Nanobody variants at the interface with a head completion protein

The starting design was a 122-residue nanobody modelled against a largely helical surface of its target, a head completion protein. All structures, and the effect of every sequence change, were inferred by computation rather than measured.

Target sequence: MTRQEELAAARAALHDLMTGKRVATVQKDGRRVEFTATSVSDLKKYIAELEVQTGMTQRRRGPAGFYV

Starting design: QVQLVESGGGLVQPGGSLRLSCAASGRLSFSEPGRVPAWFRQAPGQGLEAVATIYGYDGATYYADSVKGRFTISRDNSKNTLYLQMNSLRAEDTAVYYCAADSDVDTYRFYWGQGTLVTVSS

The two are predicted to dock like this:
């Protein structure tokens, strides 16, 4: 699973929790990890890590410049 | 001192369209990396439901199944404004719609607007 695929899956999981699903599952480090409303801040941290990793050589598409 | 101000709500017939706006002020930016601004709604007697989110990092969007294909979240970074275009409105979309933005990039706490009422009725 690529970093981009991991990011998309993690973002989908966050949205599932925001829409009221009780549990969202993500593949992380070869394991299934479950997130709930009580662990959603950990999911946000994971998403932020993936965003940095996927953006280390890339920025938003187009001429808008570098995002920090 | 962060403020979110929603506008654009009103009464509309089923099948109609509305566009909601949310202007942010203070130190909040909808395009900040790690930030996940969203629109929520609350129908009478129900809890809050996230209907659409947009990621500040790259603008990726996600929608509740109940609104996919009908609602579109977007933002205008130059105006620091978040939008929700609502098409093909149904009676069950009647709710107070809230603009929300997470208070920090690594938390799950939100700043909230005061809400704008959308009523879909024949």
């Amino acid at each position: 699973m690529t970093r981009q695929e991991e990011l998309a899956a993690a973002r989908a999981a966050l949205h599932d929790l925001m829409t009221g699903k009780r549990v969202a599952t993500v593949q992380k480090d070869g394991r299934r990890v479950e997130f709930t409303a009580t662990s959603v801040s950990d999911l946000k941290k994971y998403i932020a890590e993936l965003e940095v990793q996927t953006g280390m050589t890339q920025r938003r598409r187009g001429p808008a410049g570098f995002y920090v | 001192q962060v403020q979110l101000v929603e506008s654009g709500g009103g009464l509309v017939q089923p099948g109609g369209s509305l566009r909601l706006s949310c202007a942010a002020s203070g130190r909040l930016s909808f395009s900040e990396p790690g930030r996940v601004p969203a629109w929520f709604r609350q129908a009478p007697g129900q809890g809050l439901e996230a209907v659409a989110t947009i990621y500040g990092y790259d603008g990726a969007t996600y929608y509740a199944d109940s609104v996919k294909g009908r609602f579109t979240i977007s933002r205008d970074n130059s105006k620091n404004t978040l939008y929700l275009q609502m098409n093909s409105l149904r009676a069950e979309d009647t709710a107070v719609y809230y603009c929300a933005a997470d208070s920090d990039v690594d938390t799950y706490r939100f700043y909230w607007g005061q809400g704008t009422l959308v009523t879909v009725s024949s």

Numbering runs sequentially along each chain, not by an antibody scheme, and every change was made in the binder. The nanobody gathered framework residues F40 and A50, T53 of CDR2, and Y108 and F110 of CDR3 around target M18, while V36 of CDR1 rested on target L14. In CDR2, Y55 and Y62 lay against target R11, D58 formed a salt bridge with it, and Y57 reached target E51. Target H15 was hydrogen bonded to binder T53 and to the backbone of binder Y63 and A64. CDR3 held target K44 through a salt bridge from D102 and backbone hydrogen bonds from D104, V105 and T107. Each step was made from, and compared with, the best design so far, called the reference.

The first step introduced S29F+P37I+S103R+R109E, which, according to the prediction, made the binder better at holding the target. None of these CDR1 and CDR3 positions had a lasting target contact before or after. Elsewhere, binder Y55 and Y57 lost their hydrogen bonds to the target backbone, and Y55 left target L14. The contacts therefore did not explain the gain. All four changes were carried forward.

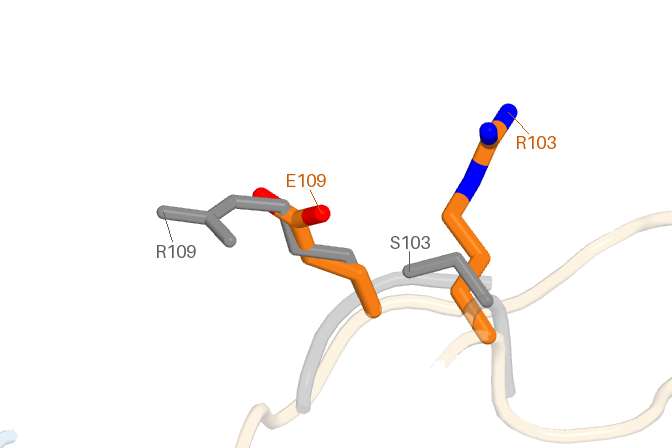
S103R and R109E, with old side chains in gray and new ones in orange; target residues, otherwise blue, are too distant to be drawn. Dashes in these pictures mark polar contacts in a single prediction; the text follows the consensus of the predictions, so the two can differ.

The G34D+V36L+D102N+V105L variant was predicted to perform far worse than the reference, and it could not be placed reliably on the target. In the reference, the backbone of binder G34 bonded to target E51, and binder D102 paired with target K44. Constraining the glycine or neutralizing the aspartate may have been costly, although neither effect could be separated from those of the larger leucines.

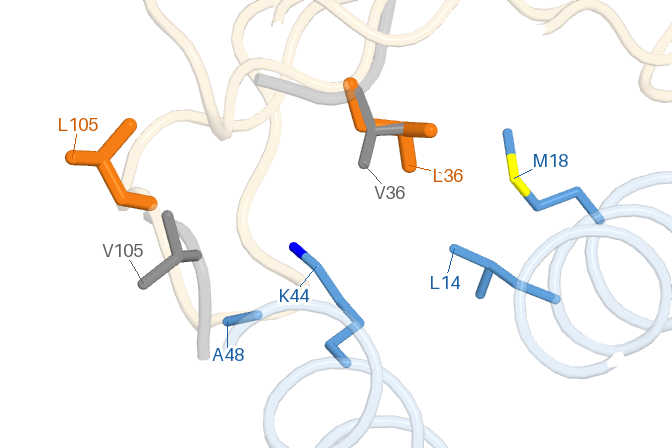
V36L and V105L, laid onto the earlier pose, with target L14, M18, K44 and A48.

For V36L+D58E, the model suggested a higher affinity than before. Leucine kept the valine's contacts with target L14 and M18, and glutamate preserved the salt bridge to target R11 while also reaching target M56. Binder A64 gained contact with target T19 and the V105 backbone bonded to target K44, whereas binder F110 drew back from target M18. The longer side chains may have fitted better, but neither could be credited alone. This variant became the reference.

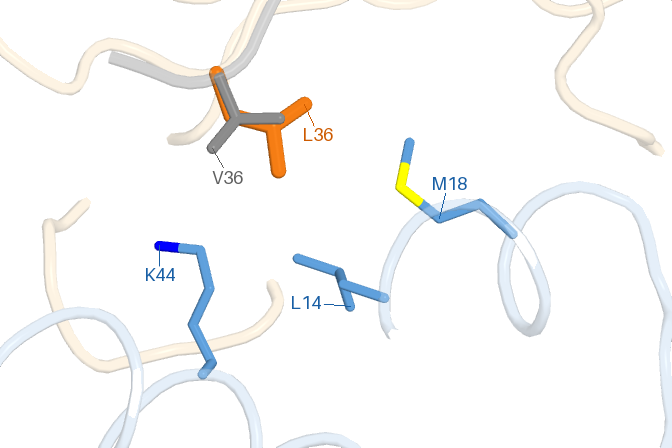
V36L, with the old binder laid onto the new pose, beside target L14, M18 and K44.

With D102W+Y108M, the complex was expected to hold together far less tightly than the reference, and no dependable arrangement emerged. Tryptophan put a bulky neutral ring where an acid had met target K44, and methionine replaced a ring that had covered target L14, M18 and V40. Either could have disrupted the grip of CDR3.

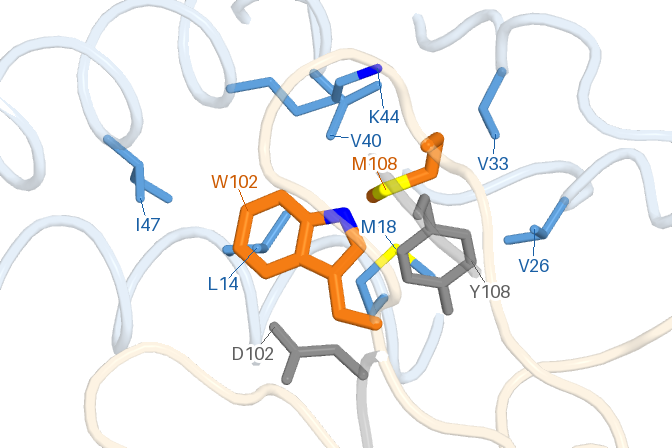
D102W and Y108M among target residues including L14, M18, V40 and K44.

The next step, R35D+A60Y, made the binder far worse at holding the target in the prediction, leaving its position uncertain. Binder R35 had made no consistent contact, and A60 had only grazed target R11. A reversed charge in CDR1 or crowding by the tyrosine was a possible cause, but such sparse contacts settled nothing.

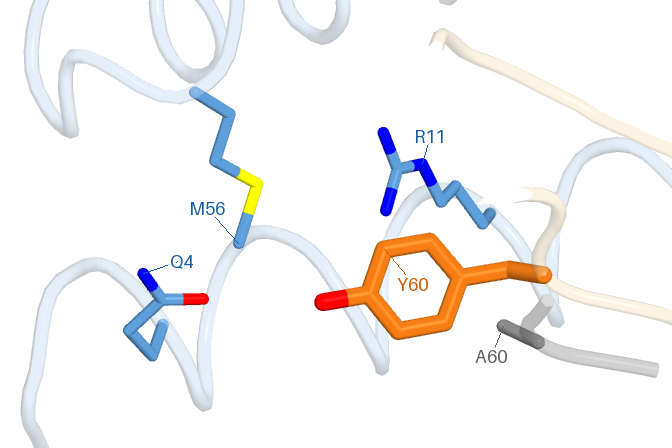
A60Y with target Q4, R11 and M56.

Against the target, the V105Q variant was computed to perform far worse than the reference. The CDR3 valine had rested on target A48 and bonded through its backbone to target K44. Glutamine yielded no trustworthy placement, so the position was evidently sensitive, but there were no new contacts to show why.

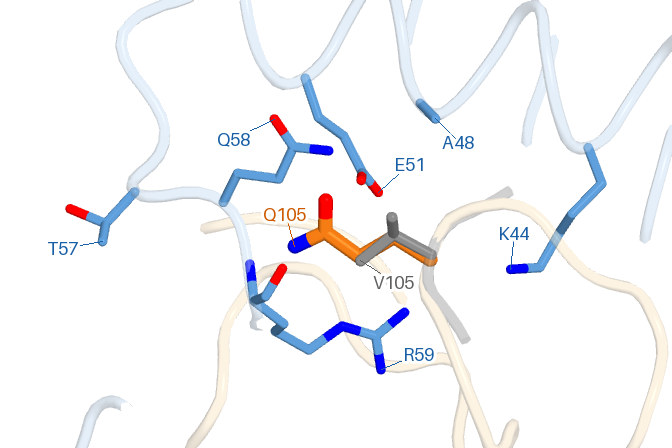
V105Q, laid onto the earlier pose, near target K44, A48, E51 and R59.

The model suggested that E58S left affinity far lower than before. Glutamate had formed a salt bridge with target R11 and leaned on target M56, whereas the short, neutral serine merely brushed the arginine. Because this change was made alone, it gave good grounds to infer that this part of CDR2 needed an acid able to reach the target's positive charge.

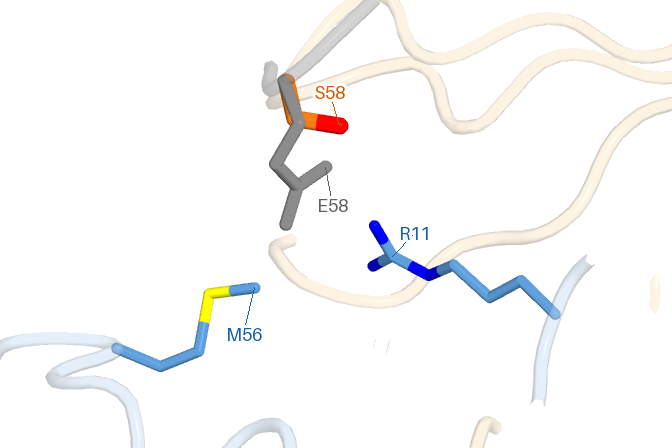
E58S with target R11 and M56.

The E32T+P33W+Y62Q+F110L variant was predicted to bind far less tightly than the reference and had no well-defined pose. Binder Y62 had spread across target R11, A12 and H15 and bonded to the backbone of target A8, while binder P33 had met target M56 and T57. Binder E32 and F110 had made little or no contact. Loss of the tyrosine ring or the proline thus seemed the likelier cause, though neither was isolated.

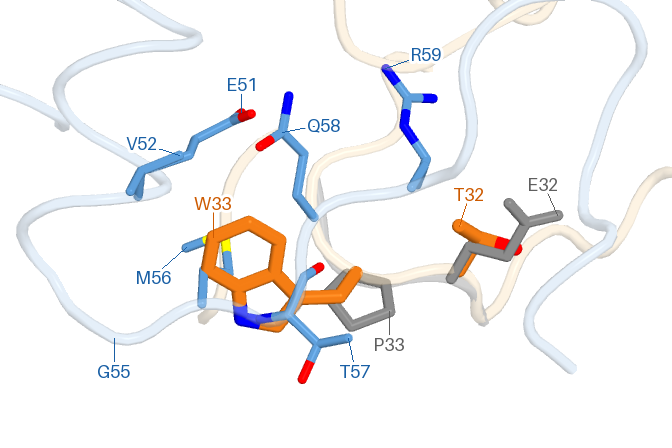
E32T and P33W, laid onto the earlier pose, near target M56, T57, Q58 and R59.

According to the prediction, F29S+E32D+D102N+Y108L left the binder far worse at holding the target, with no reliable placement. The two CDR1 positions had lacked stable contacts, whereas binder D102 had paired with target K44 and binder Y108 had covered the hydrophobic patch around target M18. Asparagine resembles aspartate in shape but cannot form a salt bridge, which offered one plausible explanation.

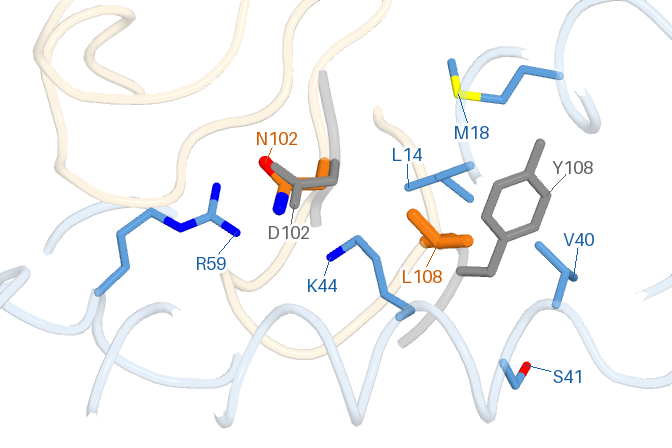
D102N and Y108L, laid onto the earlier pose, with target L14, M18, V40 and K44.

The Y57G variant performed better than the reference in the model. Neither residue at this CDR2 position engaged the target steadily, but new contacts appeared elsewhere: the backbone of binder G34 bonded to target R59, and binder V105 met target R61. The benefit was probably indirect, with the small, flexible glycine perhaps letting the binder and this target loop settle together. Y57G was carried forward.

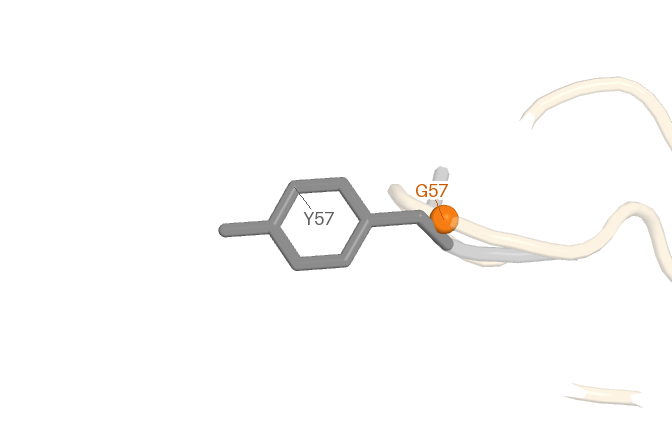
Y57G, with no target residue near enough to be drawn.

After G34D+G57Y+E58D+D102N, modelled affinity was far lower than before, and the binding arrangement was unresolved. This step undid the preceding change, shortened the acid facing target R11, removed the charge facing target K44 and replaced the glycine bonded to target R59. It shared G34D and D102N with the second step, casting suspicion on both without distinguishing them.

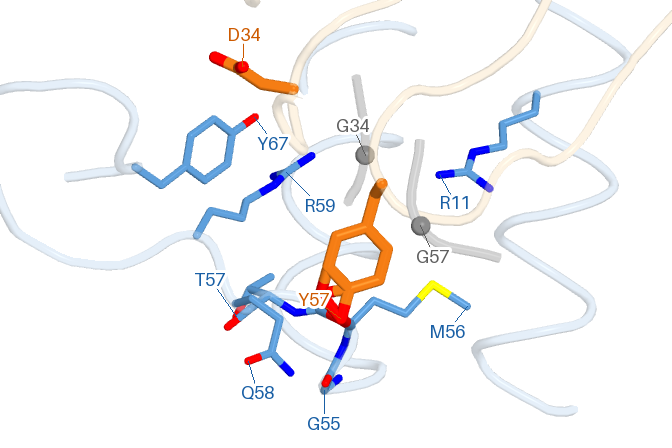
G34D and G57Y with target residues including R11, M56, T57 and R59.

The complex formed with G34D+Y55L+V105S+Y108L was expected to be far weaker than the reference, and its geometry could not be established. Besides replacing the CDR1 glycine, the step removed aromatic rings from beside target R11 and M18 and put a small polar serine where valine had touched target A48 and R61. Several losses of packing may have added up.

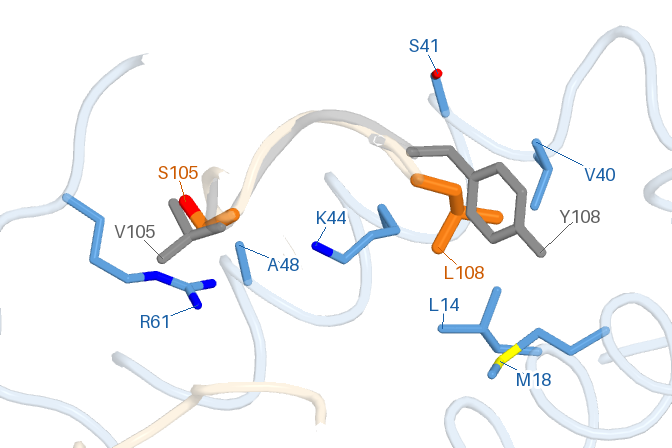
V105S and Y108L, laid onto the earlier pose, with target M18, V40, K44, A48 and R61.

L36G+Y55K+D102S+D106Y was predicted to make the binder far worse at holding the target, and gave no credible pose. Glycine removed a side chain from against target M18, lysine brought a like charge toward target R11, and serine gave up the salt bridge to target K44. Binder D106 had only skimmed target S41, K44 and K45. The share of each change remained unknown.

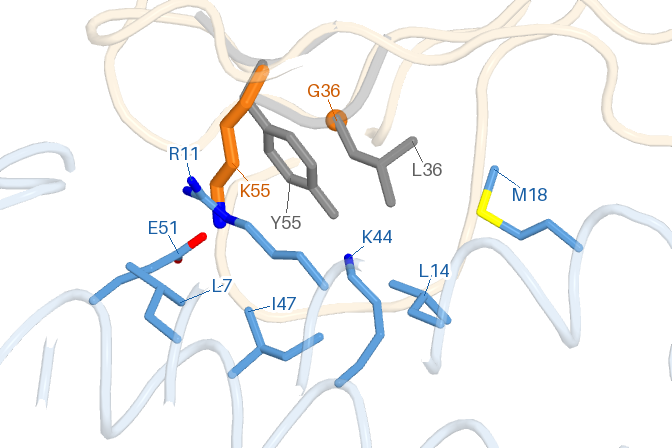
L36G and Y55K, laid onto the earlier pose, near target R11, L14, M18 and E51.

The L36V variant was computed to perform on par with the reference. Valine touched target M18 as leucine had, while binder F110 regained contact with that methionine and binder V105 lost target A48. Either branched hydrophobic residue appeared adequate in this background, and the reference kept its leucine.

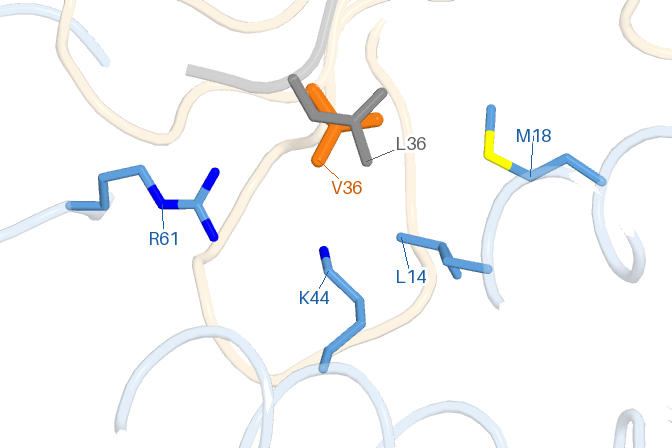
L36V with target L14, M18, K44 and R61.

The model suggested that G34S+R35N left affinity far lower than before. Serine bonded to target E51 in place of the glycine's backbone bond to target R59. Asparagine lost the arginine's packing against that same residue, and binder V105 parted from target A48. Although the step removed a close approach of two positive charges, giving up the hold on the target loop apparently cost more.

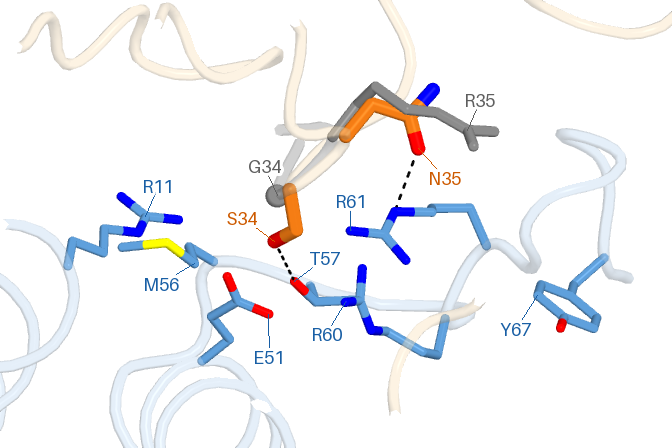
G34S and R35N with target residues including E51, M56, T57, R60 and R61.

With E58D+Y108L, the complex was predicted to be about as tight as the reference, which was retained. Aspartate kept the salt bridge to target R11 and touched target M56, while leucine covered target L14, M18, V40 and K44 as tyrosine had. Binder Y62 lost its bond to target A8, and binder V105 its contact with target A48. The result suggested that earlier variants containing E58D or Y108L had suffered mainly from their other changes.

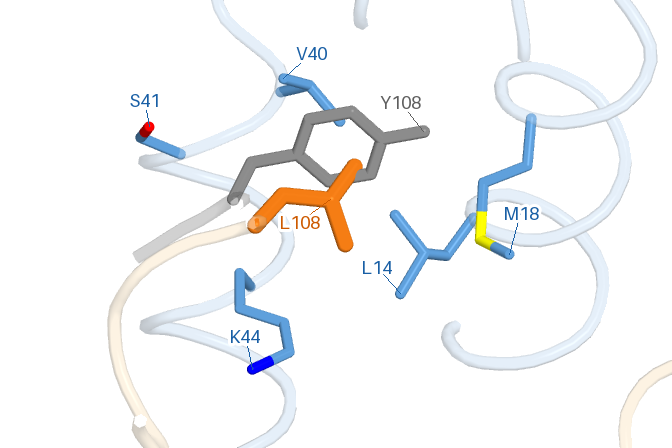
Y108L with target L14, M18, V40, S41 and K44.

According to the prediction, V105E made the binder no better or worse at holding the target. Glutamate stayed against target A48 and formed salt bridges with target R59 and R60. The latter also paired with binder D102 but came close to the like charge of binder R35. That repulsion, or the cost of stripping water from the charges, may have offset the new pairs. Its charge might also explain why glutamate was tolerated where glutamine, in an earlier reference, was not. Valine was retained.

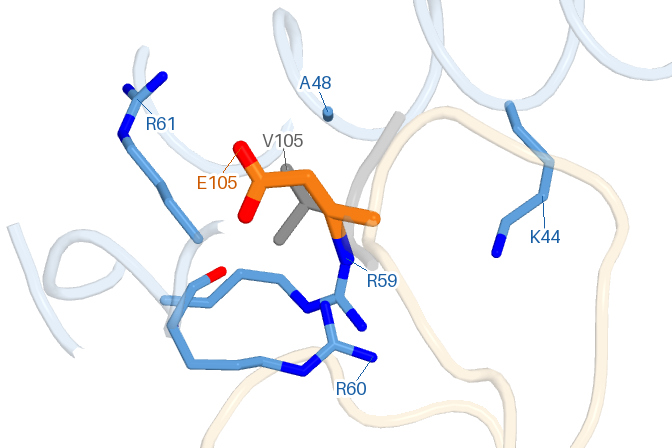
V105E with target K44, A48, R59, R60 and R61.

The F110Y variant performed far worse than the reference in the model. Both rings made only glancing contact with target M18, so local packing did not explain the loss. Elsewhere, binder G34 lost its bond to target R59, binder V105 left target R61, and binder R35 moved against the similarly charged target R60. The added hydroxyl may have disturbed these loop contacts indirectly.

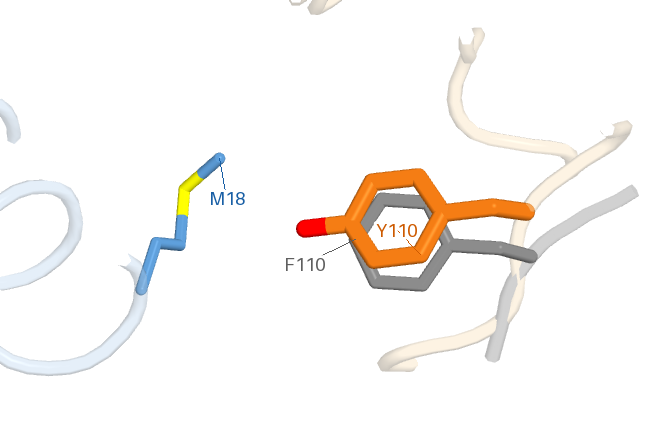
F110Y beside target M18.

The best design overall was the reference established by Y57G, which carried S29F+V36L+P37I+Y57G+D58E+S103R+R109E. It ranked far above the starting design in the predictions, and its interface was modelled with confidence.

Final design: QVQLVESGGGLVQPGGSLRLSCAASGRLFFSEPGRLIAWFRQAPGQGLEAVATIYGGEGATYYADSVKGRFTISRDNSKNTLYLQMNSLRAEDTAVYYCAADRDVDTYEFYWGQGTLVTVSS

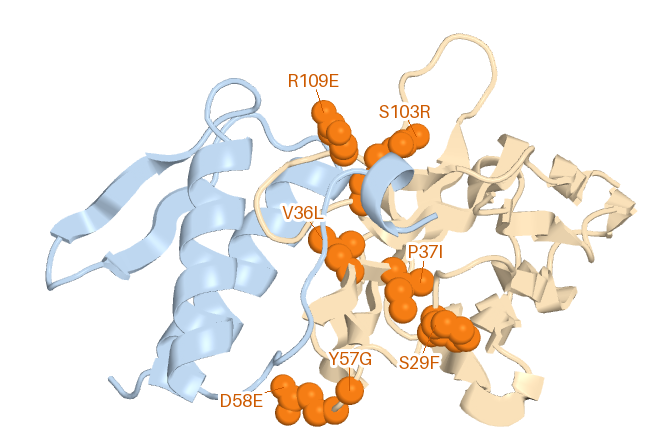
The whole final complex, with the target in pale blue, the binder in pale orange and side chains that differ from the start as orange spheres.

Taken together, the predictions favored a hydrophobic center flanked by acids. Binder L36, F40, A50 and Y108 enclosed target M18, with valine tolerated at position 36 and leucine, alongside E58D, at 108. Target R11 called for glutamate or aspartate at binder position 58. Target K44 appeared to call for binder D102, since every variant lacking it ranked far worse, although it was never changed alone. The same caution applied to binder Y55 and Y62, whose rings lay along the helix bearing target R11.

Toward the target's arginine-rich loop, the predictions favored keeping binder G34 and R35 together, with valine or glutamate at position 105. They also preferred glycine to tyrosine at binder position 57, despite its lack of steady contact. The clearest choices to avoid were serine at 58, glutamine at 105 and tyrosine at 110, each of which alone sharply lowered predicted binding.